Engineer: The target is a DUF2384 domain-containing protein from Actinomycetes.

Target sequence: MARSRQATENVRRALERDHGLLTEAEADALLGDQPRAGLVGVLRDGELRYPGFQCAGAGILSVMAPLLELARANGWDDSNVALWLFSPITSFGGSDRPMDHLDDAKALLAVAKDSFEAEW

Starting minibinder: GAEELLEAFYNFVKYLAKNYPDDPEAKELRKELRHVYLLFNYVYGEEKDLKFTKELLQEFKEHIKEKKKYESEAMEKLIEKIEEFINN

Structure prediction before any mutation:
Amino acid sequence: MARSRQATENVRRALERDHGLLTEAEADALLGDQPRAGLVGVLRDGELRYPGFQCAGAGILSVMAPLLELARANGWDDSNVALWLFSPITSFGGSDRPMDHLDDAKALLAVAKDSFEAEW
Amino acid sequence: GAEELLEAFYNFVKYLAKNYPDDPEAKELRKELRHVYLLFNYVYGEEKDLKFTKELLQEFKEHIKEKKKYESEAMEKLIEKIEEFINN
Repeated sequence: MARSRQATENVRRALERDHGLLTEAEADALLGDQPRAGLVGVLRDGELRYPGFQCAGAGILSVMAPLLELARANGWDDSNVALWLFSPITSFGGSDRPMDHLDDAKALLAVAKDSFEAEW
Repeated sequence: GAEELLEAFYNFVKYLAKNYPDDPEAKELRKELRHVYLLFNYVYGEEKDLKFTKELLQEFKEHIKEKKKYESEAMEKLIEKIEEFINN
């Protein structure tokens, strides 16, 4: 479906424009010895890149690992998680996105649980 | 509205899960339904691009109408809600 593919590309472009896309080497430098599974990855020209919204200072936002664990346990791939994070939802008042609440792990994970555990 | 559309997407996903739990084609269709609804939230809710949103939903409507194996009240309701969104 051409429109679906275009929309997916638009999301990737928006992530790159607004937050940058880290290369694998850049992500490894931030992770140190932490597992790569704690980062959302998106494809750019067949290569994994890591949107910068998940970085805070010298490291990775601590909410990312439990968020991704919950998503993967429920069959949500990284592209689904990125879309969910980047789009407004009613649980945050209808105009806010889950990514605008990355500093509130309890609230974010509660909303994520409702979203991801809905049987898709 | 957008909430009624979400409900219709979700009810068709639940129908497929209940009636075709081990069908690989149905599993792929469930993933497509989730992906398209997430794309709808982005293009309609974040980009606020109504024209592209209608084009996305029109394309997807034609796609699911080709899925004759899964014809159901849930599928017809989703098609109805997509049409309502496009035409209002």

Analyst: All structures and binding effects here are computed, not measured.

Engineer: What does L56Q, in the binder's third helix, do?

Analyst: Predicted binding is greatly reduced, so the starting design remains the reference, the best so far. Leu56 lies against the target's Arg3 and Ser4, whereas the glutamine variant cannot be placed with confidence. A polar amide may suit this spot poorly, but there is no reliable structure to confirm that.

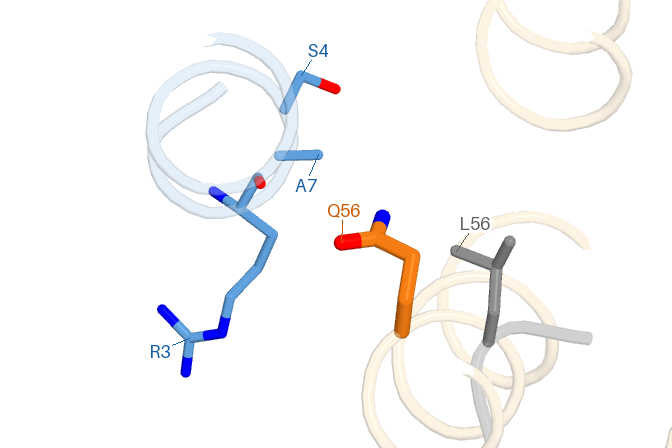
L56Q beside target Arg3, Ser4 and Ala7, with the old side chain gray, the new one orange and target residues blue. In every panel, a dashed line is a polar contact in that particular model; the text follows the consensus of the predictions, so the two can differ.

Engineer: And E55D, next door?

Analyst: Predicted binding is about the same. Aspartate is one carbon shorter than glutamate but retains the negative charge, and it keeps both the packing and the salt bridge with target Arg3. The reference keeps Glu55.

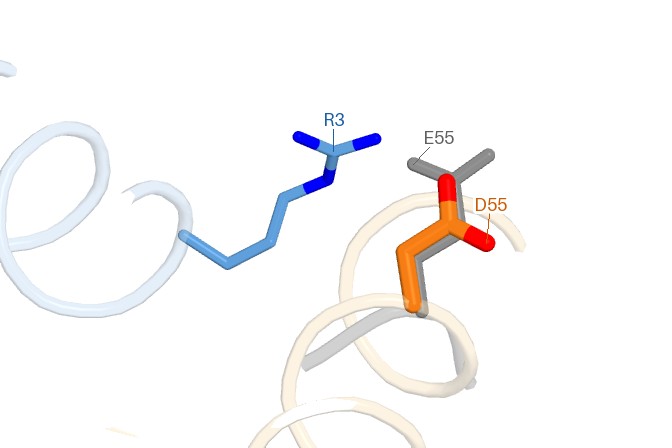
E55D with target Arg3.

Engineer: How does Y10V fare in the first helix?

Analyst: It is level with the reference by the score and is not kept. Tyr10 touches the target's Ala118 and Trp120 and hydrogen-bonds to the backbone of Glu119. Valine retains only the Trp120 contact, suggesting that the others bring little net benefit.

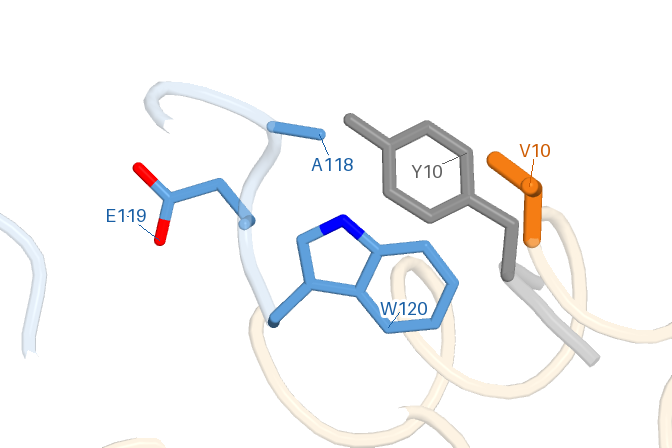
Y10V with target Ala118, Glu119 and Trp120.

Engineer: What about Y10I?

Analyst: Again, predicted binding is essentially unchanged, and Tyr10 stays. Isoleucine is larger than valine, but it too meets only the target's Trp120 and has no hydroxyl for hydrogen bonding.

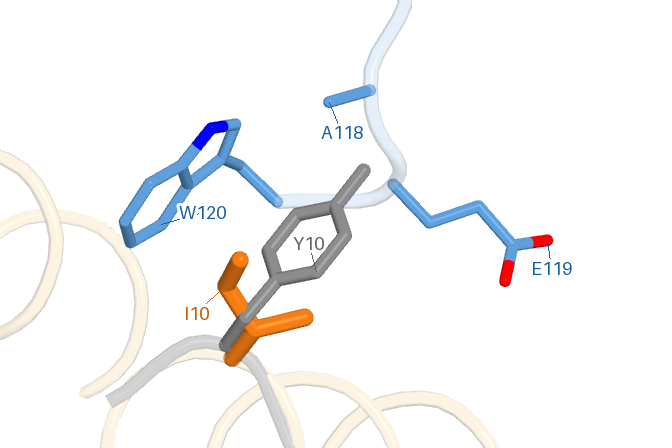
Y10I with target Ala118, Glu119 and Trp120.

Engineer: Back in the third helix, what comes of E59L?

Analyst: It gives a poorer predicted binder and is dropped. Glu59 rests against target Met1, Ala2 and Arg3, and hydrogen-bonds to the backbone of Ala2, Arg3 and Ser4. These residues begin a helix, where exposed backbone NH groups tend to welcome a carboxylate. Leucine cannot accept such bonds and finds no lasting contact, which probably explains the loss. Binder Tyr10 also lets go of target Ala118 and Glu119, and binder His35 switches its hydrogen bond from target Thr8 to Asn80.

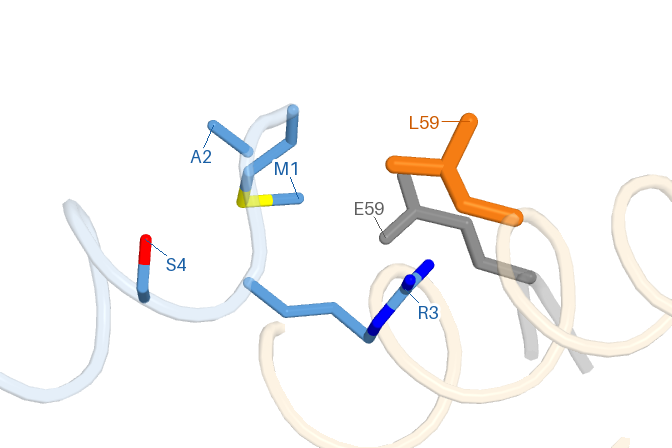
E59L with target Met1, Ala2, Arg3 and Ser4.

Engineer: And H63F, a turn further along?

Analyst: Expected binding holds steady, so His63 remains. Either ring lies against the target's Met1. Binder Glu32 also reaches that methionine in the variant, with no evident benefit.

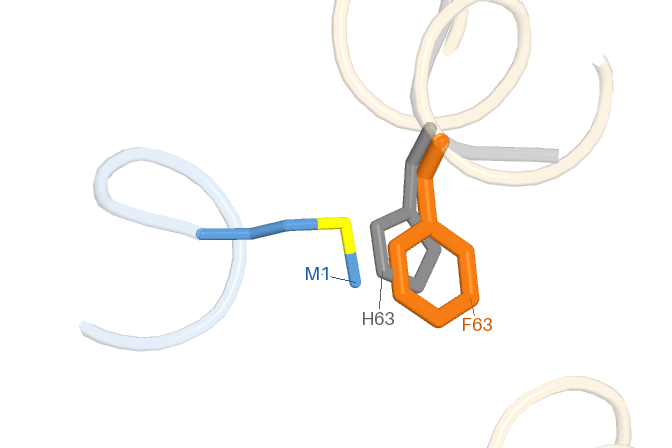
H63F with target Met1.

Engineer: What happens with E46I in the second helix?

Analyst: The score rates it about equal, and the reference stands. Glu46 forms a salt bridge with target Arg97, while isoleucine instead packs against Pro88 and Arg97. The new packing may offset the lost charge pair, or neither may matter much.

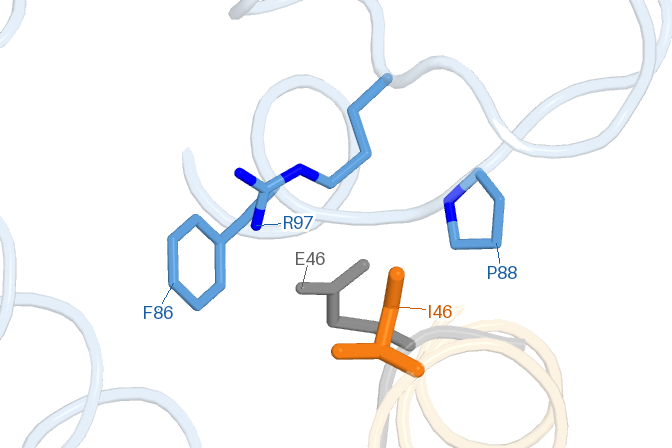
E46I with target Phe86, Pro88 and Arg97.

Engineer: How does F52A turn out in the third helix?

Analyst: Predicted binding hardly moves, and the change is not adopted. Phe52 covers the target's Arg3, Gln6 and Ala7, whereas alanine only grazes Arg3. A large side chain can apparently sit at the interface while contributing little.

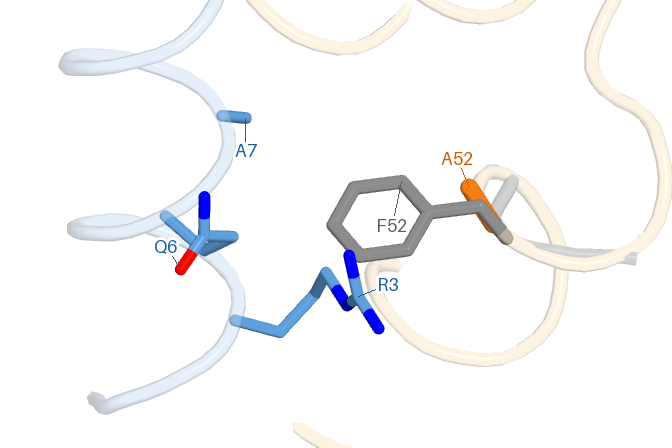
F52A with target Arg3, Gln6 and Ala7.

Engineer: What about N41S in the second helix?

Analyst: It is a comparable predicted binder, so Asn41 stays. Both polar side chains merely brush the target's Ser87 and Pro88. Binder Glu46 picks up a contact with Pro88, to no clear effect.

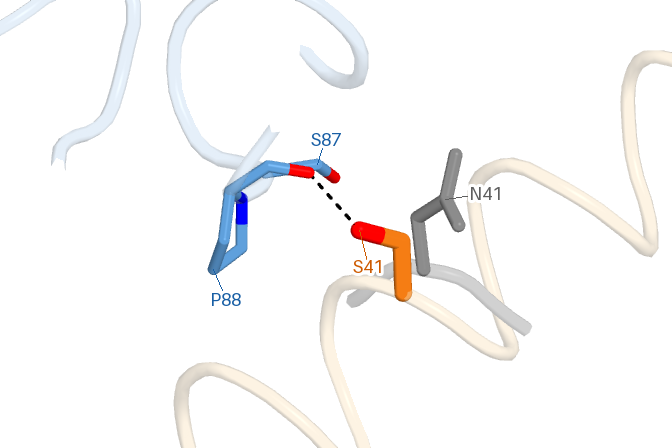
N41S with target Ser87 and Pro88.

Engineer: And F60Y, which adds a hydroxyl in the third helix?

Analyst: Predicted binding is much the same, and Phe60 is retained. Both rings meet target Met1. Elsewhere, binder Tyr10 and Glu32 gain packing with target Glu119 and Met1 respectively, while binder His35 loses its hydrogen bond to target Thr8, and binder Glu59 its bond to the Ser4 backbone. These shifts may cancel out.

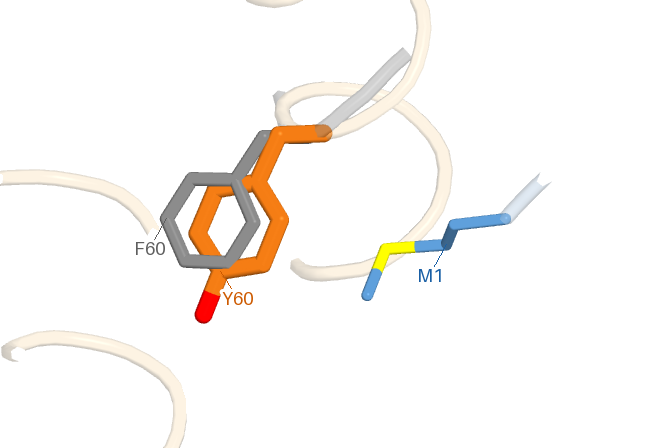
F60Y with target Met1.

Engineer: What does the Y10L trial show?

Analyst: Predicted binding is improved, and this becomes the reference. Leucine keeps the contact with target Trp120 and gives up tyrosine's with Ala118 and Glu119, while binder Arg30 stops packing against Trp120. Valine and isoleucine touch the same tryptophan without a gain, so the contacts don't explain the difference. Leucine may fit the binder's helix better, since it branches further from the backbone than they do.

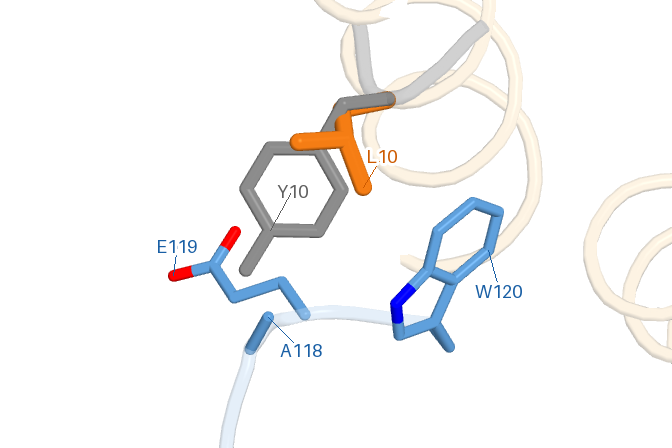
Y10L with target Ala118, Glu119 and Trp120.

Engineer: With Leu10 in place, how does L39Q fare in the second helix?

Analyst: It is expected to be a stronger binder and is carried forward. Glutamine preserves leucine's packing against target Ser4, Ala7 and Leu83, and adds hydrogen bonds to the Ser4 backbone and the Ser4 and Thr8 side chains. Binder His35 also gains a hydrogen bond to target Asn80, and binder Asn41 one to the backbone of target Pro88. The same substitution fares badly at position 56; here the amide probably pays off because polar partners are within reach.

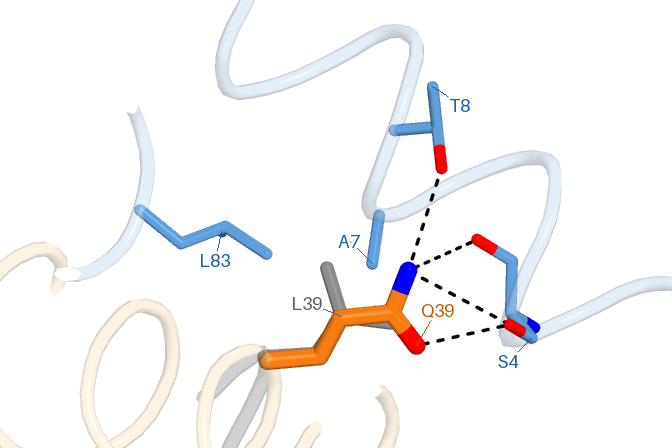
L39Q with target Ser4, Ala7, Thr8 and Leu83.

Engineer: What about Y42A, a turn along that helix?

Analyst: That design is inferior by the score and is set aside. Tyr42 spans the target's Asn10, Val11, Leu83 and Phe86, bridging two helices. Alanine is left with a hydrogen bond from its backbone to target Ser87. Binder Asn41, Val43 and Glu46 gain contacts with target Ser87, Ala7 and Phe86 respectively, but these seem unable to replace the ring.

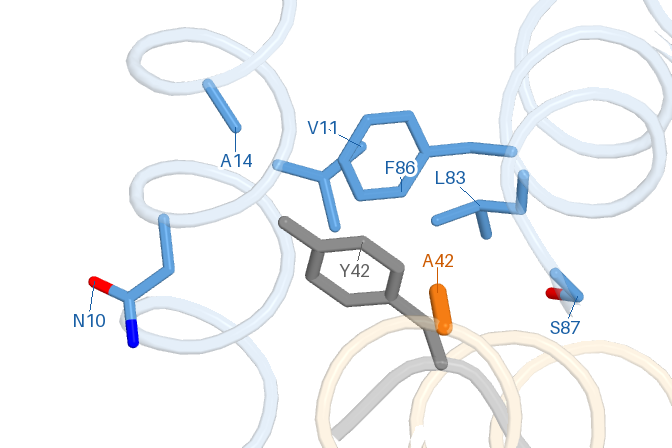
Y42A with target Asn10, Val11, Ala14, Leu83, Phe86 and Ser87.

Engineer: And L38V, in the same helix?

Analyst: Predicted binding falls sharply, so Leu38 stays. Leucine sits among the target's Trp76, Asn80 and Leu83. Valine still meets Trp76 and Leu83, but trades Asn80 for Trp84. The hydrogen bonds from binder Arg34 to target Asn80 and from binder Asn41 to target Pro88 disappear, although binder Glu46 now touches that proline. Both side chains are hydrophobic, so length and shape are the likely issue.

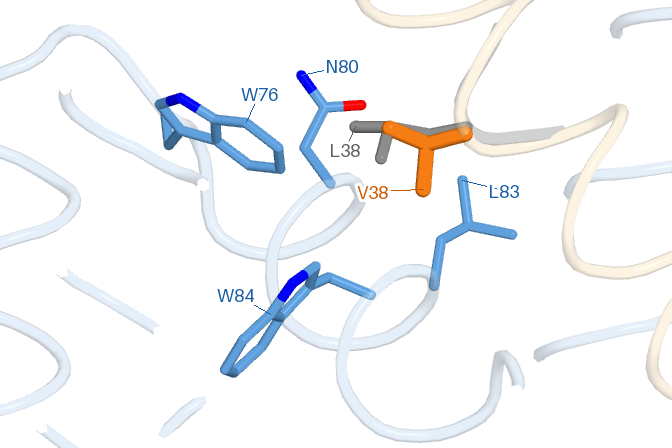
L38V with target Trp76, Asn80, Leu83 and Trp84.

Engineer: What does G45Y do, near that helix's end?

Analyst: It leaves predicted binding about where it is, and Gly45 remains. Glycine scarcely reaches target Pro88, while tyrosine leans on it. Binder Glu46 gains contact with target Phe86, and binder Glu47 packs and hydrogen-bonds with target Asn10, but binder Asn41 loses its bond to Pro88. Extra contacts need not bring a net gain.

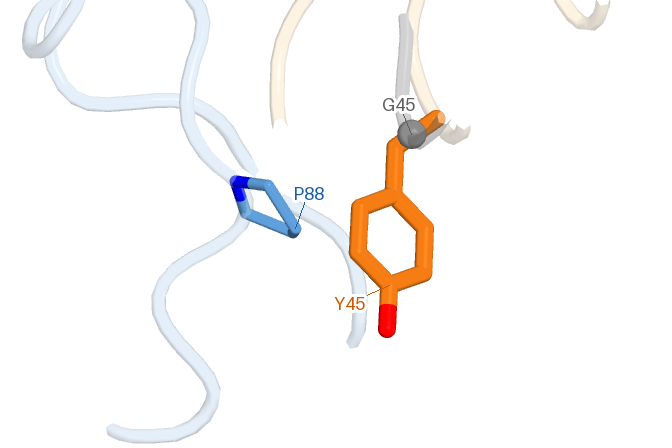
G45Y with target Pro88.

Engineer: How about V13A in the first helix?

Analyst: This is a better predicted binder, and Ala13 joins Leu10 and Gln39 in the reference. Valine and alanine both touch target Trp120, but with alanine, binder Leu33 reaches it too. The smaller side chain may let the tryptophan settle between the binder's helices, and alanine's preference for helices could also help.

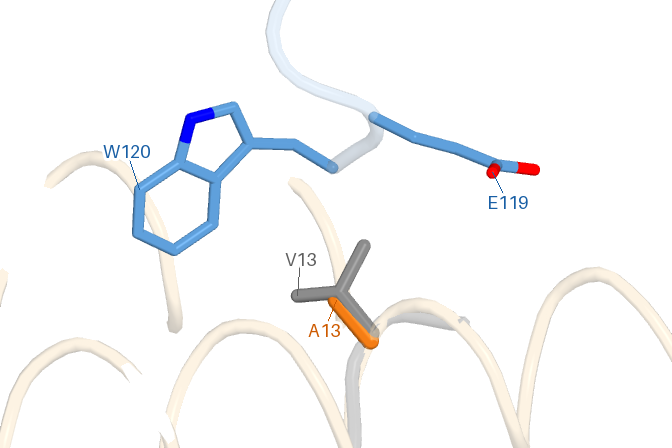
V13A with target Glu119 and Trp120.

Engineer: What happens with R34Y in the second helix?

Analyst: It is expected to be a much weaker binder and is discarded. Arg34 lies against the target's Trp76 and Trp120 while hydrogen-bonding to Asn80 and the Gly75 backbone. Tyrosine touches both tryptophans but makes neither bond. Binder Leu38 and Tyr42 also lose packing with target Asn80 and Leu83 respectively. New links from the binder's Leu38 backbone to target Ser87 and from binder Glu46 to target Pro88 evidently don't compensate.

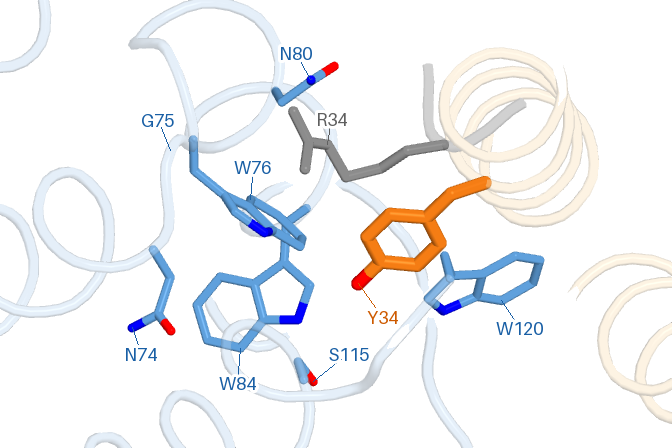
R34Y with target residues including Gly75, Trp76, Asn80 and Trp120.

Engineer: And R34I?

Analyst: It is far inferior by the score, so Arg34 stays. Isoleucine likewise contacts both target tryptophans without the hydrogen bonds, and binder Arg30 and Leu33 lose their packing against Trp120. Since neither an aromatic nor an aliphatic replacement serves, arginine's long reach and hydrogen-bonding tip probably matter.

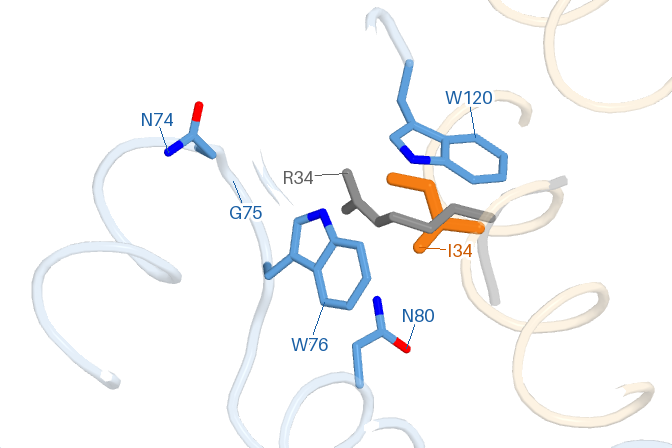
R34I with target Asn74, Gly75, Trp76, Asn80 and Trp120.

Engineer: Which design comes out best overall?

Analyst: The one carrying Y10L+V13A+L39Q. Its predicted binding is greatly improved over the start, and its interface is modelled with confidence.

Final sequence: GAEELLEAFLNFAKYLAKNYPDDPEAKELRKELRHVYLQFNYVYGEEKDLKFTKELLQEFKEHIKEKKKYESEAMEKLIEKIEEFINN

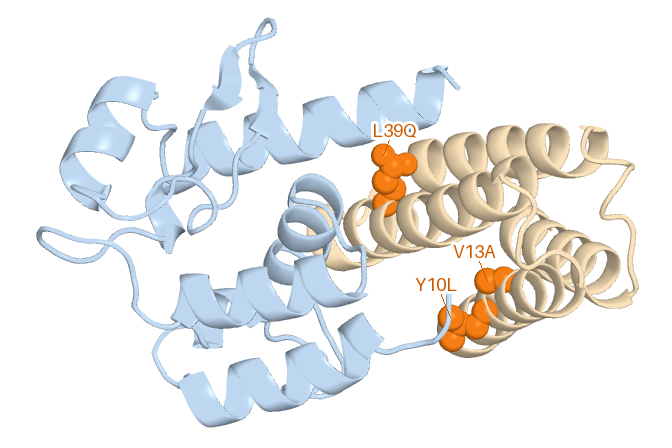
The final complex, with the target pale blue, the binder pale orange and side chains that differ from the start as orange spheres.

Engineer: So what does this target want from a binder?

Analyst: The predictions favor a second helix with Arg34 bonding to target Gly75 and Asn80, Leu38 fitting against Trp76, Asn80 and Leu83, and Tyr42 bridging two target helices. At binder position 39 they prefer glutamine, which both packs and hydrogen-bonds near target Ser4 and Thr8.

In the third helix, they favor hydrophobic Leu56 and a carboxylate at Glu59, facing the start of the target's first helix. Around target Trp120, they prefer leucine at binder position 10 and a small alanine at 13.

Binder positions 41, 45, 46, 52, 55, 60 and 63 each tolerate the one change tried. The changes to avoid, by these predictions, are swapping the hydrogen-bonding groups at 34 or 59 for packing alone, shortening Leu38, removing the ring at 42 and putting a polar glutamine at 56.